# Designing a nanobody against a DUF6922 protein

The target is a DUF6922 domain-containing protein from Bacteroidota: MKPNFSKNLFWDIDYSTLNYKTNFPYILARVLDYGTWNDWKEITNYYSIKDIKETALNLRSISAKSLNFISFFTKTPIQEFRCYTQRQSFPTHWNS

The starting nanobody, numbered sequentially like the target: EVQLVESGGGLVQAGGSLRLSCVASGITEPSLMLAWYRQPPGNERDWVATIALFLPRYADSVKGRFTVSRDNAKNTLYLQMNSLEPEDTATYYCWDHDRDIWGQGTLVTVSS

Every structure here is predicted, and every binding outcome is inferred from those structures rather than measured.

## Candidate 1

What does His97Phe do in the binder's CDR3?

It is expected to give a much weaker binder than the parent, the best design so far. Histidine hydrogen-bonds to target Asn68 and packs against it, Lys65, Phe90 and Trp94. Phenylalanine keeps only the packing on Lys65 and Asn68. Its ring has no polar atoms, and a new backbone hydrogen bond from binder Asp98 to target Lys65 apparently cannot compensate.

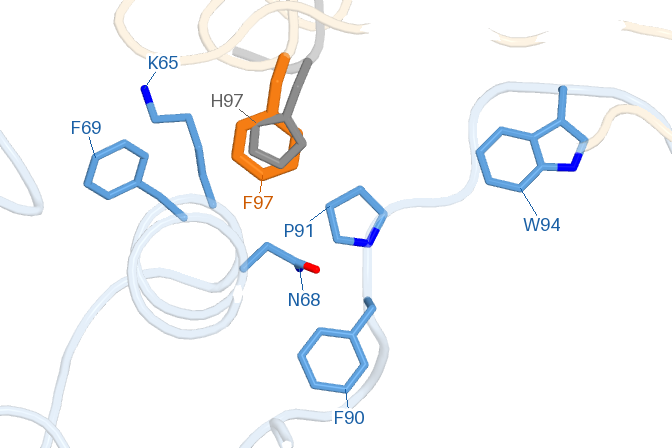
His97Phe near target Lys65, Asn68, Phe90 and Trp94, with the old side chain gray, the new one orange and the target blue. Here and below, any dashes link polar atoms that lie close in one sampled model; a bond that most other predictions lack is treated as absent in the text.

## Candidate 2

How does Pro30Thr + Leu53Pro, spanning CDR1 and CDR2, fare?

The calculation strongly disfavors it. In the parent, both residues touch target Trp37, and Leu53 also meets Trp40, Phe69 and Phe73. The variant cannot be placed reliably. Moving a proline from one loop to another could reshape both, but either swap may be responsible.

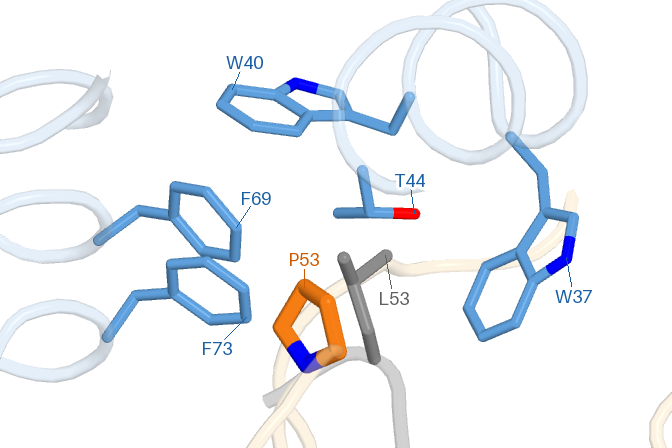
Leu53Pro, laid onto the parent's pose, near target Trp37, Trp40, Phe69 and Phe73.

## Candidate 3

What happens with Pro56Ala + His97Phe?

The pair underperforms in silico. Position 56, in CDR2, has no stable target contact either way, while Phe97 again gives up the hydrogen bond to target Asn68 and the packing on Phe90 and Trp94. The setback is smaller than with His97Phe alone, so Ala56 may soften it, though the contacts do not show how.

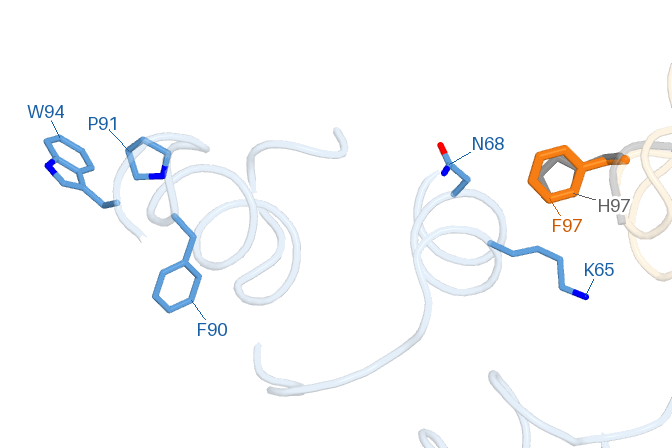
His97Phe beside target Lys65, Asn68, Phe90 and Trp94.

## Candidate 4

What is the effect of Trp95Leu in CDR3?

It is predicted to be highly deleterious. The binder's tryptophan rests against target His93 and Trp94, and with leucine no dependable pose emerges. A small branched side chain probably cannot replace that broad aromatic face.

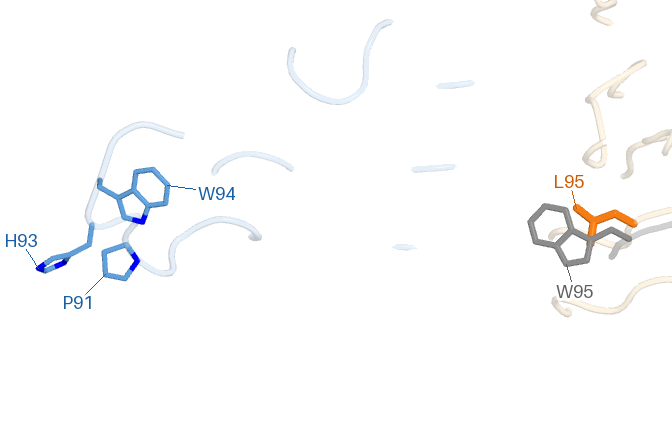
Trp95Leu near target Pro91, His93 and Trp94.

## Candidate 5

How does Ser31Gly + Leu32Ile in CDR1 compare?

It is far inferior by the score. Position 31 only grazes target Trp37 in either form. Leu32 packs against target Trp37, Trp40 and Phe69, whereas isoleucine merely brushes Thr36. The pose shifts, and binder Leu53 loses target Phe73. Isoleucine's branching near the backbone or glycine's flexibility could each unsettle the loop.

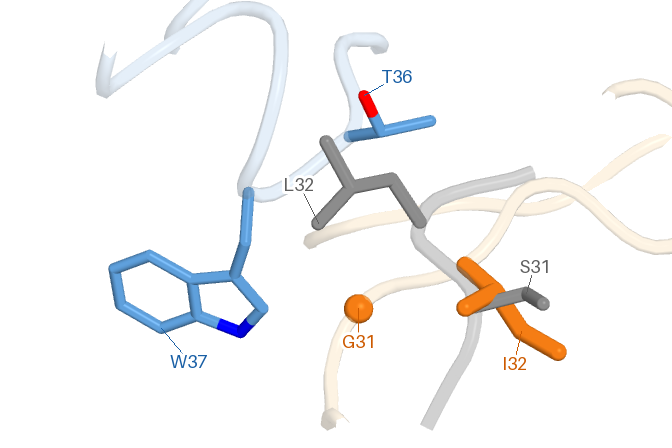
Ser31Gly + Leu32Ile near target Thr36 and Trp37, with the parent laid onto the new pose.

## Candidate 6

What does Leu55Asp do in CDR2?

It is predicted to be neutral and is not kept. Packing on target Phe73 gives way to a salt bridge with Lys75, while binder Leu32 loses target Trp40. The charge pair seems roughly to offset the lost hydrophobic contact.

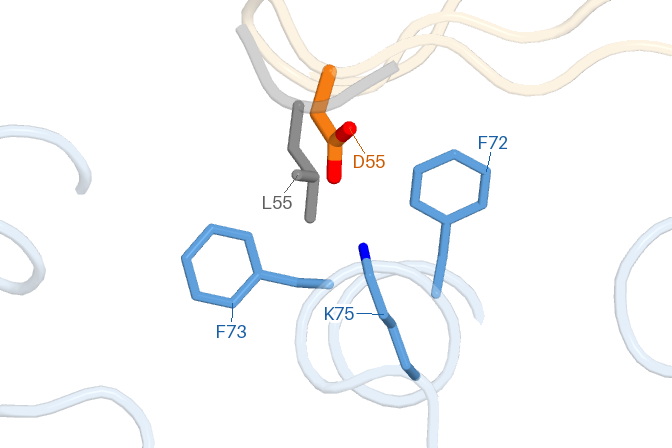
Leu55Asp beside target Phe72, Phe73 and Lys75.

## Candidate 7

How does Pro30Phe fare in CDR1?

It underperforms badly in silico. Proline sits against target Trp37, but with phenylalanine the binder's placement becomes uncertain. Although aromatic rings often pack well together, this position may depend on proline's compact shape and backbone restraint.

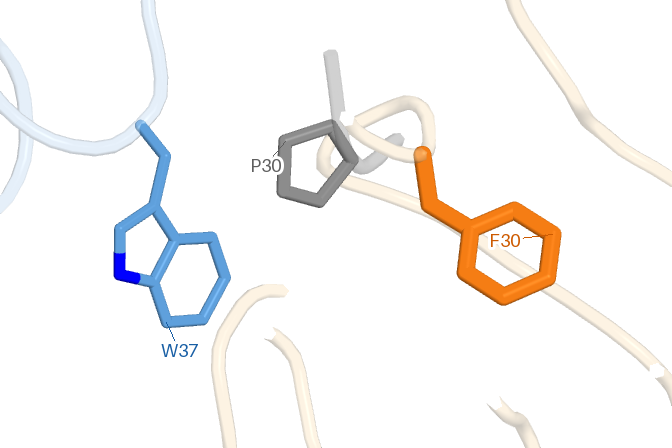
Pro30Phe next to target Trp37.

## Candidate 8

What follows from Ser31Met + Trp95Phe?

A much weaker binder is expected. The parent's Ser31 skims target Trp37 and its Trp95 packs on His93 and Trp94, but the variant has no trustworthy pose. Shrinking Trp95 is a plausible cause, given candidate 4, yet Met31 could also contribute.

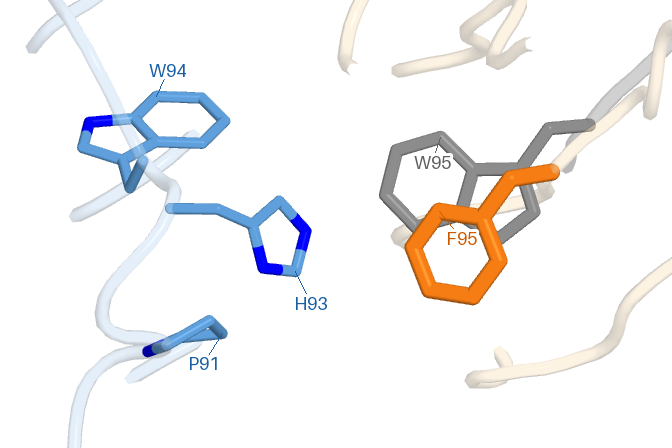
Trp95Phe near target Pro91, His93 and Trp94.

## Candidate 9

Where does Pro30Ile + Thr50Met rank?

It is inferior by the score. Ile30 still touches target Trp37, and Met50, in CDR2, adds Trp94 to threonine's contact with Phe72. The contacts therefore do not explain the decline. A looser CDR1 or crowding at position 50 might.

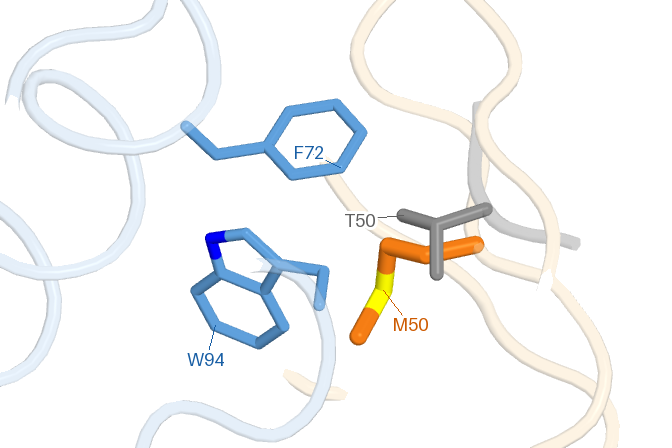
Thr50Met beside target Phe72 and Trp94.

## Candidate 10

What does Thr50Ala + Pro56Ala do in CDR2?

The calculation favors it, and it becomes the parent. Ala50 retains the packing on target Phe72, Ala56 now lightly touches that ring, and binder Asp98 gains a backbone hydrogen bond to target Lys65. Smaller side chains may let the loop settle around Phe72, but neither swap is tested alone.

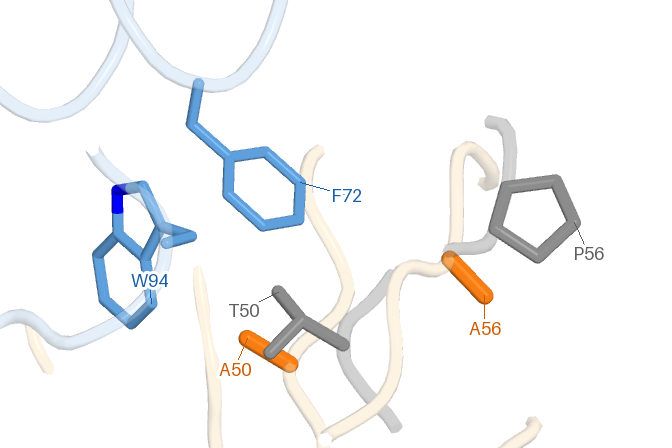
Thr50Ala + Pro56Ala near target Phe72 and Trp94.

## Candidate 11

How does Arg57Phe fare in CDR2?

It is predicted to be deleterious. Arginine packs on target Phe72 and Trp94 and hydrogen-bonds to the backbone of both. Phenylalanine packs on Phe72 and Lys75 but cannot form those bonds, which likely explains the cost. Elsewhere, binder Asp100 gains target Trp94, and binder Ala52 loses target Phe72.

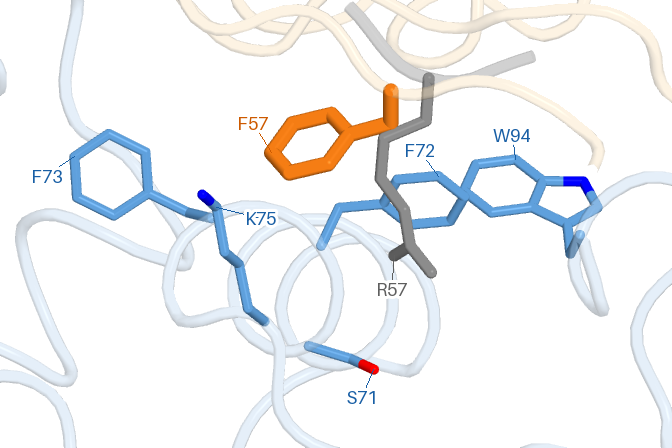
Arg57Phe among target Phe72, Lys75 and Trp94.

## Candidate 12

What is the effect of Leu55Val?

The result is expected to be a stronger binder, and the swap is carried forward. Valine keeps leucine's contact with target Phe73. Binder Phe54 moves from target Trp37 to Thr44 and Phe73, and binder Glu29 regains a hydrogen bond to the target's Trp37 backbone. The shorter side chain may help by letting its neighbors repack.

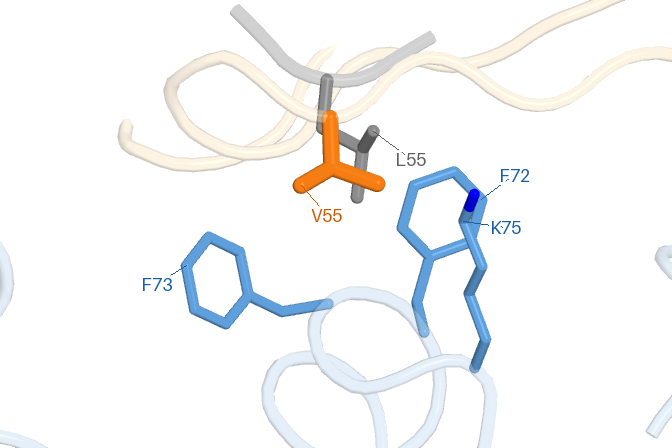
Leu55Val beside target Phe72, Phe73 and Lys75.

## Candidate 13

How does Arg57Gln compare?

It ties with the parent in silico, so arginine stays. Both side chains pack on target Phe72 and Lys75 and hydrogen-bond to the Phe72 backbone. Arginine's bond to the target's Asn95 backbone disappears, as does the packing of binder Ala50 on target Trp94 and binder Phe54 on target Phe73. Read with candidate 11, this suggests that donating a hydrogen bond matters more here than carrying a charge.

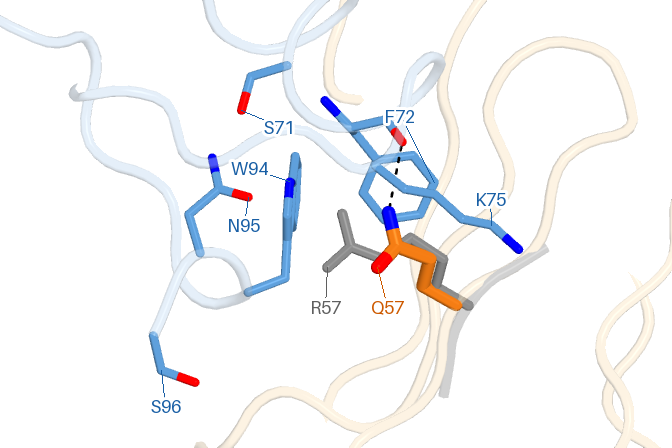
Arg57Gln near target Phe72, Lys75 and Asn95.

## Candidate 14

What does Leu32Tyr do in CDR1?

It is strongly disfavored by the calculation. Tyrosine hydrogen-bonds to the backbone of target Val31, Gly35 and Thr36 and keeps Trp40 and Phe69, but trades leucine's packing on Trp37 for Thr36. Binder Arg57 also loses target Lys75, and binder His97 its packing on target Asn68. Despite its new bonds, the larger ring probably disturbs the wider fit.

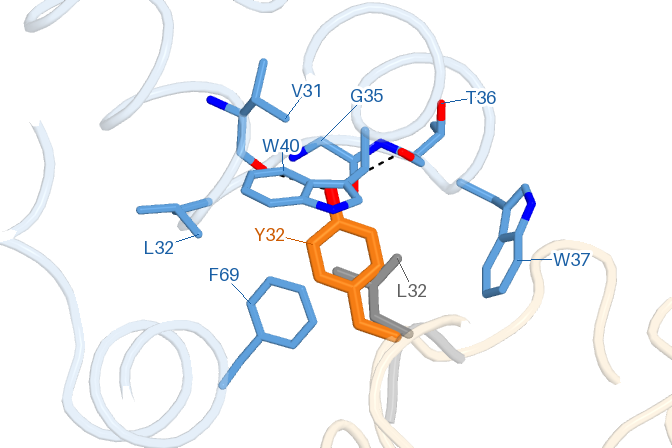
Leu32Tyr among target Val31, Gly35, Thr36, Trp37, Trp40 and Phe69.

## Candidate 15

What happens with Ser31Met + Leu53Met?

The pair is far inferior by the score. Met31, like serine, scarcely reaches target Trp37. Met53 keeps Trp37, Trp40 and Phe69 but exchanges Phe73 for Lys41. Binder Glu29 and Arg57 lose their hydrogen bonds to the backbone of target Trp37 and Phe72, respectively, and binder Leu32 loses target Trp40. The interface seems to loosen broadly, and the swaps' effects cannot be separated.

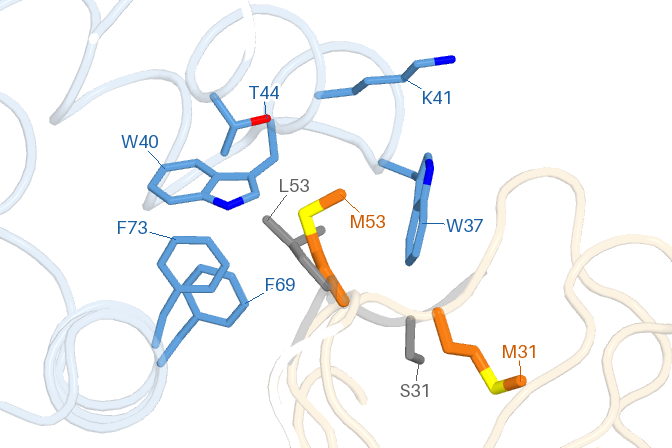
Ser31Met + Leu53Met near target Trp37, Trp40, Lys41, Phe69 and Phe73.

## Candidate 16

How does Leu53Tyr fare in CDR2?

It outperforms the parent in silico and replaces it. Tyrosine keeps target Trp37, Trp40 and Phe73, gives up Phe69, and extends to Lys41 and Thr44. Binder Phe54 returns from target Thr44 and Phe73 to Trp37. A broad ring with a polar tip plausibly suits this spot, where aromatic residues border polar ones.

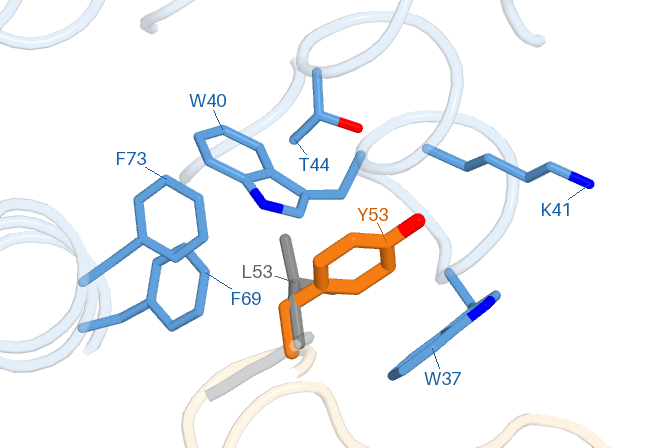
Leu53Tyr among target Trp37, Trp40, Lys41, Thr44 and Phe73.

## Candidate 17

What is the effect of Tyr53Asn?

It is expected to make a weaker binder, so tyrosine remains. Asparagine touches target Trp37, Trp40, Phe69 and Phe73, as leucine did, but loses Lys41 and Thr44. A small amide probably covers this aromatic surface less well than a ring does.

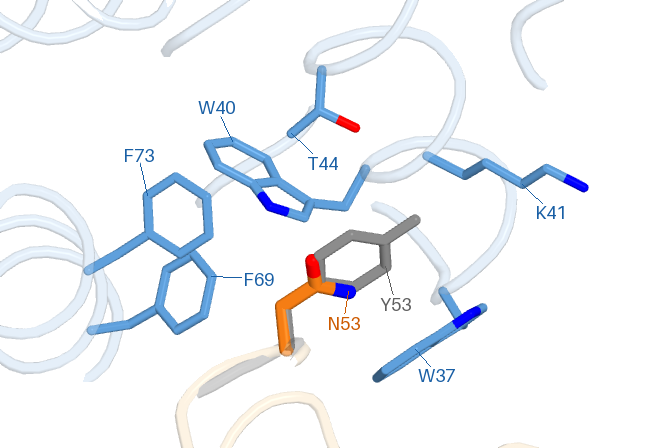
Tyr53Asn near target Trp37, Trp40, Lys41, Thr44, Phe69 and Phe73.

## What the predictions favor

The best design is candidate 16, which carries Thr50Ala + Leu53Tyr + Leu55Val + Pro56Ala. It is far superior to the start by the score, and its interface is predicted with confidence.

Its sequence is: EVQLVESGGGLVQAGGSLRLSCVASGITEPSLMLAWYRQPPGNERDWVAAIAYFVARYADSVKGRFTVSRDNAKNTLYLQMNSLEPEDTATYYCWDHDRDIWGQGTLVTVSS

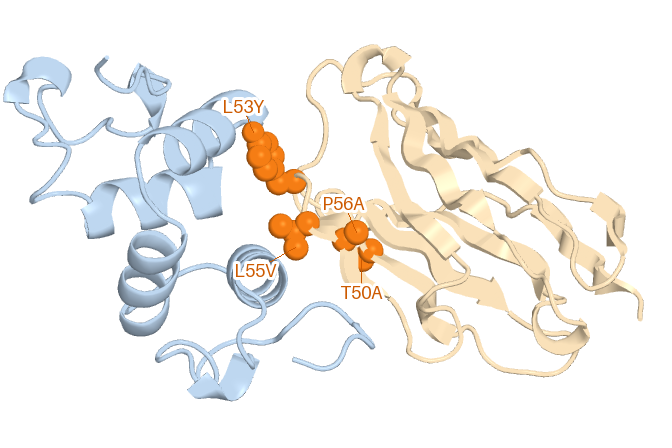
The final complex, with the target pale blue, the binder pale orange and the changed side chains as orange spheres.

The predictions favor close packing on the target's aromatic helical surface: Trp37, Trp40, Phe69, Phe72 and Phe73. On the binder, that means keeping Pro30 and Leu32 in CDR1, with tyrosine at 53, valine at 55 and the alanine pair at 50 and 56 in CDR2. Position 57 suits a hydrogen-bond donor such as arginine or glutamine. Binder Met33, Ala52 and several framework residues also pack on the target but go untested.

In CDR3, the calculations prefer Trp95 against the target's loop around Trp94, and His97 beside target Lys65 and Asn68, although the final model shows His97 packing without its earlier hydrogen bond.

Swaps to avoid are phenylalanine at 30, 57 or 97, tyrosine at 32, asparagine at 53 and leucine at 95. Every candidate that alters Ser31 also fares poorly, though always alongside another swap. Extra bulk or new hydrogen bonds alone do not ensure a predicted gain, and the favored swaps all lie in CDR2.